Substitutions in a minibinder against a Mesorhizobium helix-turn-helix regulator

The target is a helix-turn-helix transcriptional regulator from Mesorhizobium. Its site is mostly helical, a stretch of leucine-rich surface with charged and polar residues around it.

Target sequence: MHETAIGEIQANRALRRRPAKRVCCGKRLEAAARLLTVLGNGRRLLTVMHLMEGERTVTGLRSRVGVSRSSVSQHLAILVEHGIVESRTKGARRYYSCRSEDAKALIAVLDVLARDDALPALSGVSAAPPAAN

Starting binder, 89 residues: GDDDDDDDKNLTKREKKILAVLRVGEFFPAAIRMISEAFPPDAKMKIRRVIDDDGNIYIIIDIEDKDGEEVEIILWFDKDGNLQIKIYN

Backbone model:
């Protein structure tokens, strides 16, 4: 049965000693990048922050996020598409909620940055890139 | 179109501060932290800040894992305030 266990071990080691180049971070990096781009919009981030406090309708979010109803609906569609926010229907109303642990972690870091006047003086410096090309 | 008469008037102090962090690029430390978590802890990371002629800020993250594989990631906010990320392998 073990017709030369040493020979089998050496052959298996030679095959195993050629590790495939694995960028094991590729899928995780793409997931992180998607999360960051989805939450990297101020109104959309506010929407998620409110949904982490409790389930809300579009109307309830409009008053808190400070934009039009159609804009809130567009942000919610993006958030649902990317799995950050869930929706359910109860009667004629649609309710949204957020249970994303990744979004929670990002917001917790932002809370630390925004707390205790650790922010630089708020002036008109924009992080926006050049106009679209 | 809808009228946008809600320009930050209904925001709490906390919400205004978080939006300011997003607008002035202080979101980048949070983004860098989340990107670094996608890599093993022994990966080497170098971070550069580049400002173009128009004053736009780009964060360039160069990552090299223990096997010598390299990834370059560029972060910036577009004119609409949306974070953009490009990944080069």

All structures and binding changes here are computed by a model, not measured.

At the start, binder helix 1 lies against target L46, M49 and A114, while helix 2 and strand 4 cover target L29, L36 and G40. Substitutions always refer to the binder. Each variant is built on and compared with the best design so far, the reference, and its substitutions carry forward only if it replaces that reference.

F27D/I85S/I87Y leaves predicted affinity greatly diminished. In the reference, binder F27 sits against target L36, G40, L106 and L110, while I85 and I87 on strand 4 cover target A33, L36, T37 and L29. The variant has no reliable pose to inspect, but putting charged or polar groups on this greasy surface is a likely cause.

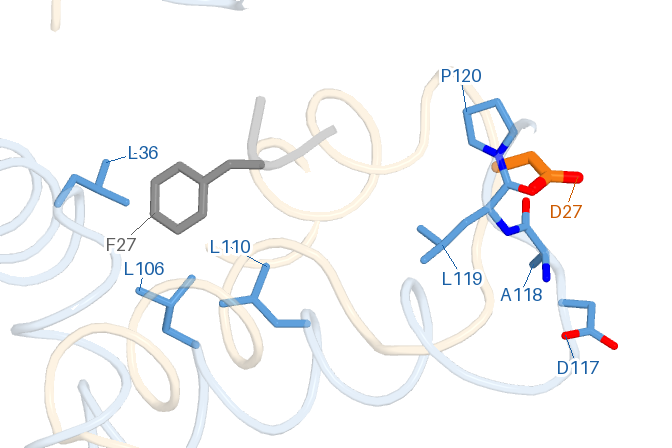
F27D overlaid on the reference pose near target L36, L106 and L110, with the old side chain gray, the new one orange and target residues blue. In every panel, a dashed line is a polar contact in that particular model; the discussion ignores those that don't recur across predictions.

For D6W/F27L/G81T, the prediction is much weaker binding. Again the model cannot place the binder with confidence. Leucine keeps position 27 hydrophobic but may fill less space than the ring. G81T also adds bulk on strand 4 beside target G40 and N41, and D6W alters a loop with no lasting contact, so the blame cannot be assigned.

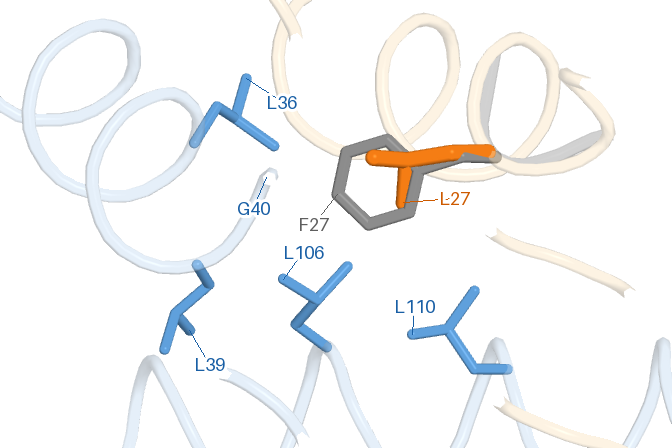
F27L overlaid on the reference pose near target L36, G40, L106 and L110.

With D6A/T12P/E15D, the modelled association seems to hold. The shorter D15 on helix 1 still rests on target L46 and hydrogen-bonds to H50. Loop positions 6 and 12 had little contact to lose, which probably explains their tolerance.

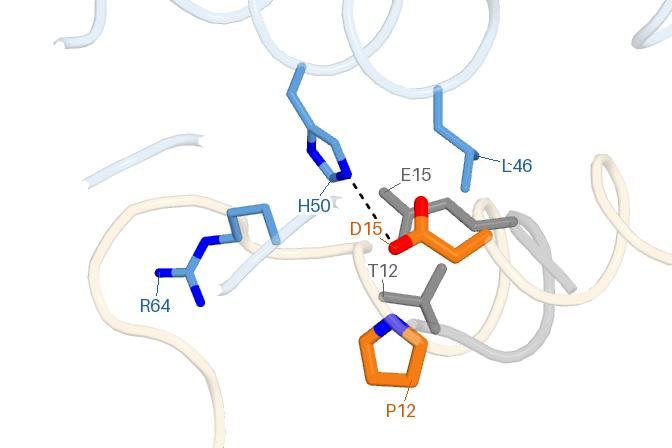
E15D and T12P with target L46, H50 and R64.

K17T/N82S/I87V gets a strongly unfavorable prediction. Yet T17 on helix 1 still meets target A114, and on strand 4 S82 keeps the hydrogen bond to target N41 and V87 still reaches target L29. The pose moves and binder I85 leaves target T37, but that also happens in the previous, neutral variant. The contacts do not explain this drop.

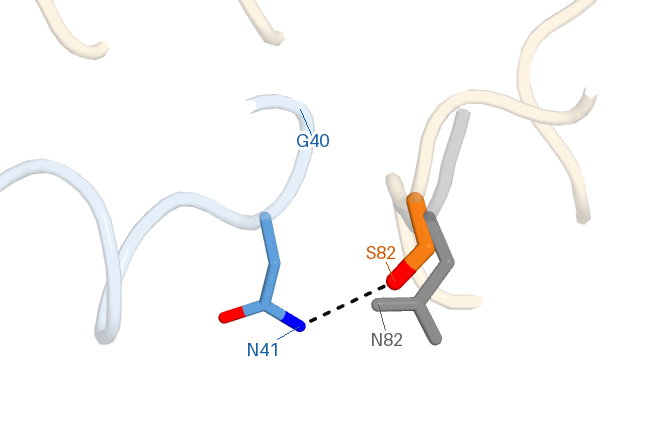
N82S with target G40 and N41.

After D2N/K17G/F27I, predicted affinity is sharply reduced. Where F27 nestled among target leucines, I27 only grazes target G40 and L110, suggesting that a branched aliphatic chain cannot stand in for the ring. G17 also nearly loses target A114 and may loosen helix 1. Loop position 2 had only faint contacts.

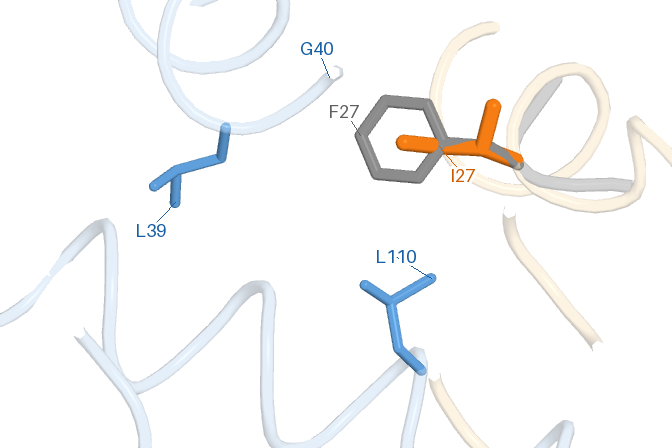
F27I with target L39, G40 and L110.

For D2E/E15K/V21L, the computed binding is essentially unchanged. K15 trades the hydrogen bond to target H50 for a salt bridge with E53, while lying along L46, M49 and H50. Also on helix 1, L21 gains target L110 and gives up L119. These exchanges may simply balance, and position 15 appears to accept either charge.

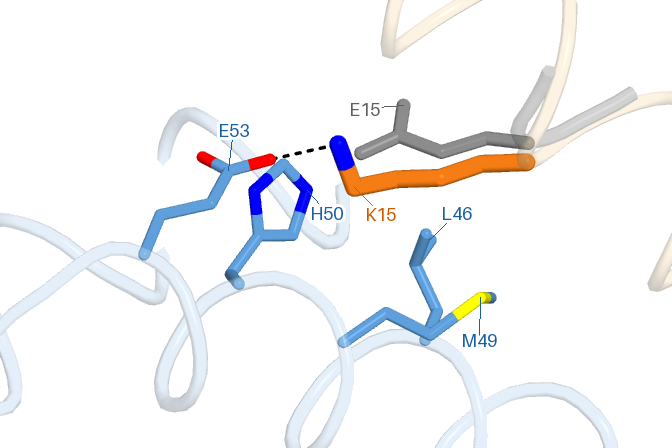
E15K with target L46, M49, H50 and E53.

With E26K/P29V/A38V, the predicted association improves, and this becomes the reference. All three lie in helix 2. E26 only brushed target L113, whereas K26 hydrogen-bonds to the backbone of target L113 and D116, as a lysine can and a carboxylate facing carbonyls cannot. P29 had no stable contact, but V29 meets target L113, P120 and L122. V38 adds target C25 to the R28 and L29 that alanine touched, plus a backbone hydrogen bond to R28. In the shifted pose, binder R14 also pairs with target E53. Any of these could contribute.

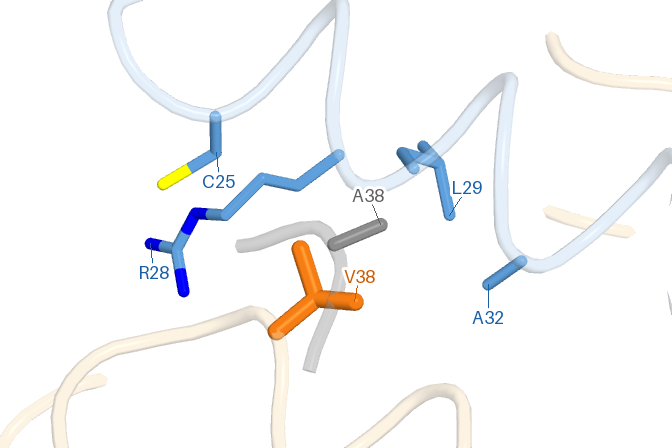
A38V with target C25, R28, L29 and A32.

S36A/E37P/R49Y comes out strongly unfavorable in the model. None of the old side chains had a firm contact, and P37 even makes a backbone hydrogen bond to target R28. However, binder M34 loses target A32 and L35, and binder I35 loses target L29. Proline may distort this part of helix 2, though Y49 on strand 1, which holds no target contact, could also matter.

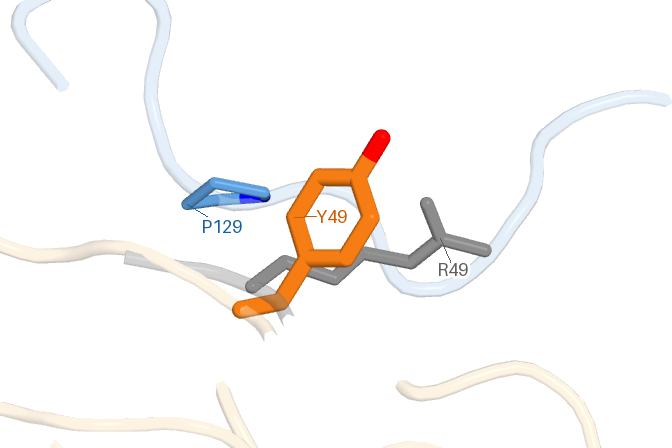
R49Y with target P129.

Under K26L/V71Y/F77R, predicted affinity falls steeply. L26 touches target L119 but cannot make lysine's hydrogen bonds to the target backbone. On strand 3, Y71 gains target L29, while R77 gives up the contact F77 had with target G40. The binder's R14 also loses its salt bridge to target E53. The new hydrophobic contacts apparently do not cover the losses.

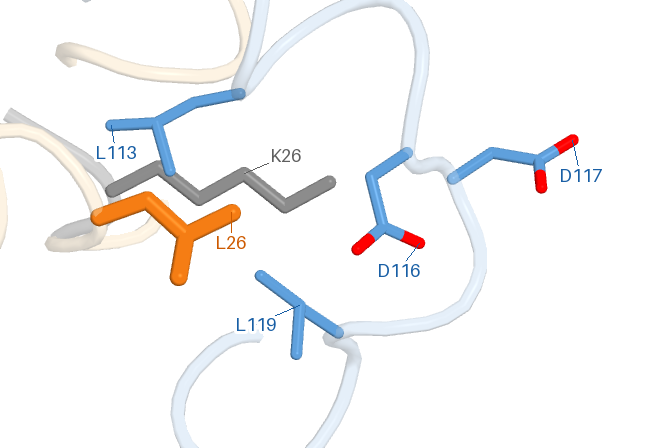
K26L with target L113, D116, D117 and L119.

For R14K/I18L/L83H, the model predicts far weaker binding. It finds no dependable pose. In the reference, helix 1 uses R14 to bridge target E53 and D111, and I18 to cover target L45, M49 and L110. L83 on strand 4 lies on target L36 and bonds backbone to backbone with G40. Polar histidine seems a poor match there, but the two conservative changes cannot be cleared.

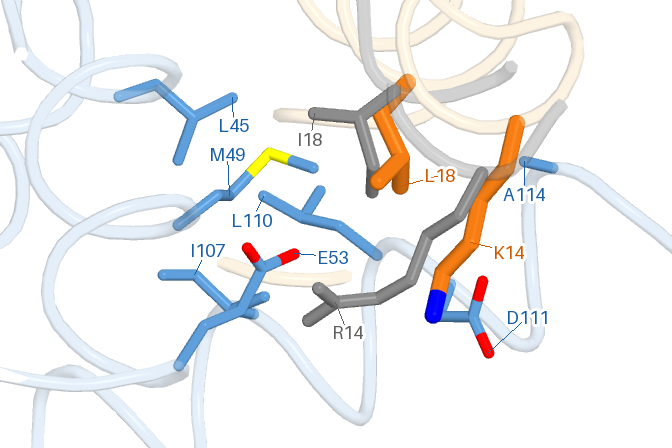
I18L and R14K with target L45, M49, E53, L110 and D111.

With E15D/K17R/I61L, the association is predicted to hold. D15 again keeps target L46 and H50. R17 comes near the like-charged target R115 without evident net cost, and position 61 on strand 2 stays out of the interface.

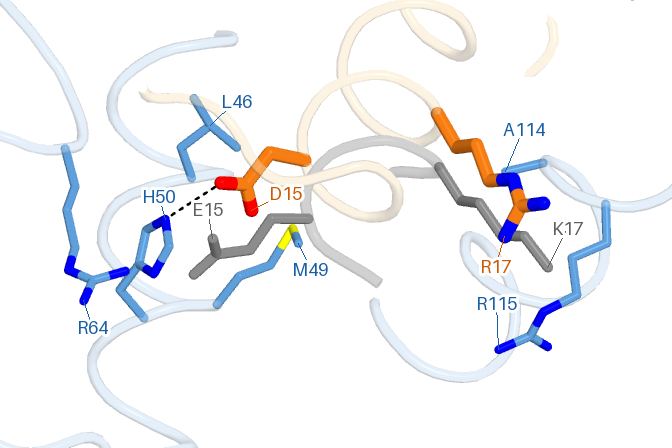
E15D and K17R with target L46, H50, A114 and R115.

E15D/L22M/V24G receives a favorable prediction and becomes the reference. On helix 1, L22 rested only on target L45, while the longer, flexible M22 also lies along target G40, N41 and G42, where glycines leave the backbone accessible. D15 keeps the same contacts, and position 24 has none before or after. The binder's N-terminal loop also gains, with D8 pairing with target R43, N10 bonding to the S63 backbone and L11 meeting V65. Since E15D appears in two neutral variants, M22 is the more plausible contributor, though G24 could act indirectly.

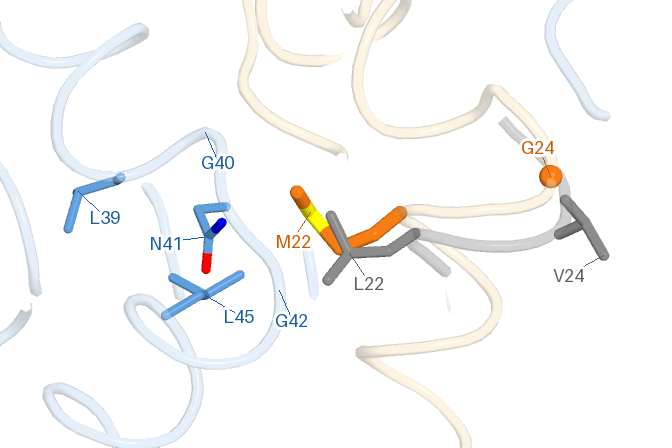
L22M and V24G with target G40, N41, G42 and L45.

Following F27M/F28M/E72D, predicted affinity is greatly diminished. M27 retains target L106 and L110 but loses L36 and G40, and M28 loses a faint touch on target L122. D72 on strand 3 gains a salt bridge with target R13, yet the binder shifts and V29 leaves target L113. This again suggests that the ring at 27 matters.

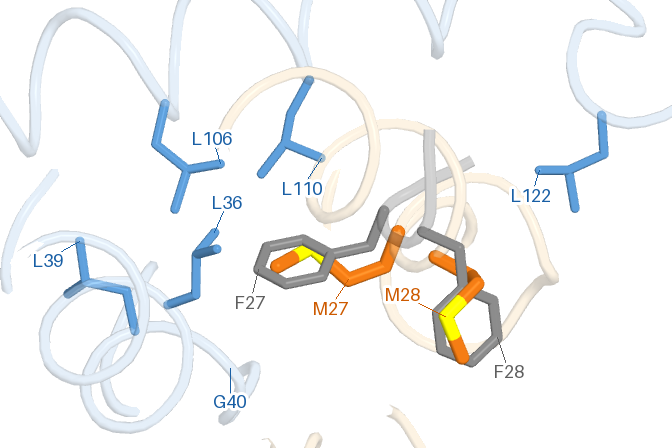
F27M and F28M with target L36, G40, L106, L110 and L122.

For D6E/I47V/E72Q, predicted binding is about the same. The longer E6 forms a salt bridge with target R43, while positions 47 and 72, on strands 1 and 3, have little or no contact. An ion pair from a presumably mobile loop may be worth little.

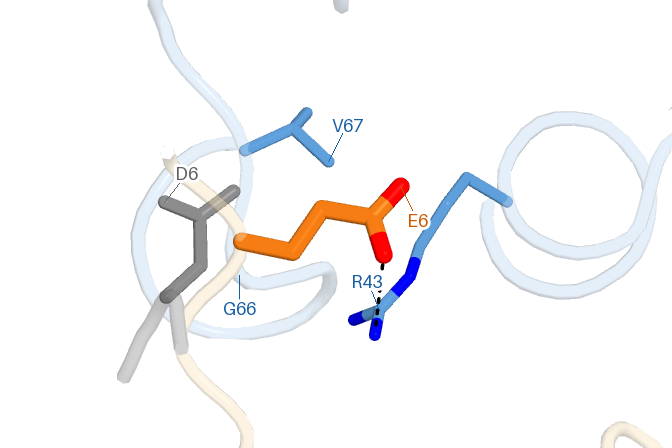
D6E with target R43, G66 and V67.

With M22F/D42S/N89Q, the computed association seems to hold. F22 covers the same target G40, N41, G42 and L45 as methionine, so this spot appears to accept either large hydrophobe. Loop position 42 stays clear of the target, and Q89 only skims it.

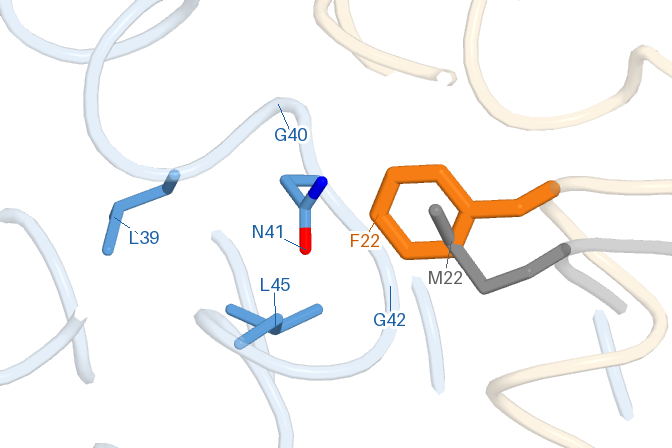
M22F with target G40, N41, G42 and L45.

The prediction for A31Y/L83Y/I85M is strongly unfavorable. All three positions originally share target L36. Y31 on helix 2 still touches it, but Y83 loses both L36 and the backbone hydrogen bond to target G40, and M85 keeps only target A33. Crowding by the larger side chains probably displaces strand 4.

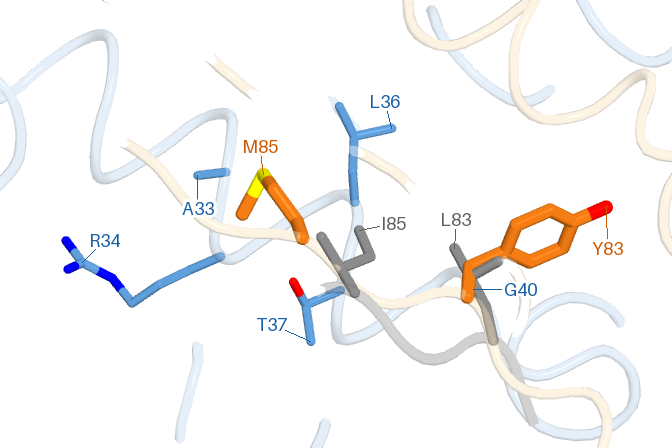
L83Y and I85M with target A33, L36, T37 and G40.

With K17R/E69D/N89Q, predicted affinity is retained. R17 settles against target A114, which lysine only grazed. D69 on strand 3 and the terminal Q89 remain marginal, near target R22 and R13 respectively, consistent with little net change.

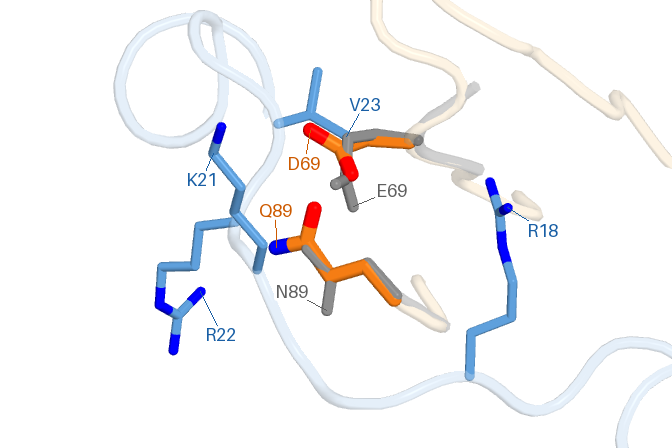
E69D and N89Q with target R18, K21, R22 and V23.

The best design overall carries E26K/P29V/A38V and E15D/L22M/V24G. It has a confidently modelled interface and is predicted to bind far better than the start.

Final binder: GDDDDDDDKNLTKRDKKILAVMRGGKFFVAAIRMISEVFPPDAKMKIRRVIDDDGNIYIIIDIEDKDGEEVEIILWFDKDGNLQIKIYN

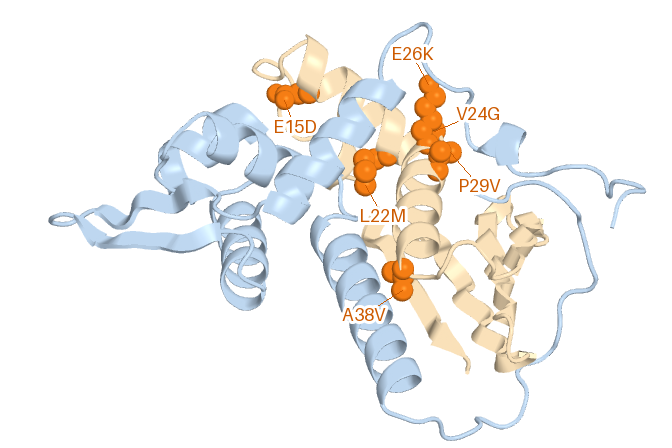
The final complex, with the target pale blue, the binder pale orange and side chains that differ from the start as orange spheres.

The predictions favor a close-fitting hydrophobic core around target L36, G40, L106 and L110, supplied by binder F27, A31, M34, L83 and I85, with L83 also bonding to the target backbone. They favor extending it with methionine or phenylalanine at 22, valine at 29 against target L113, and valine at 38 beside I87 on target L29. On helix 1, the favored design keeps I18 on target L45 and M49, and R14 paired with target D111. Lysine at 26 suits the target backbone at L113, while position 15 accepts aspartate, glutamate or lysine.

The predictions disfavor replacing F27, putting polar or bulkier residues at 83 and 85, and placing proline at 37. Extra peripheral salt bridges appear to offer little. Since every variant combines substitutions, each of these single-position preferences remains an inference.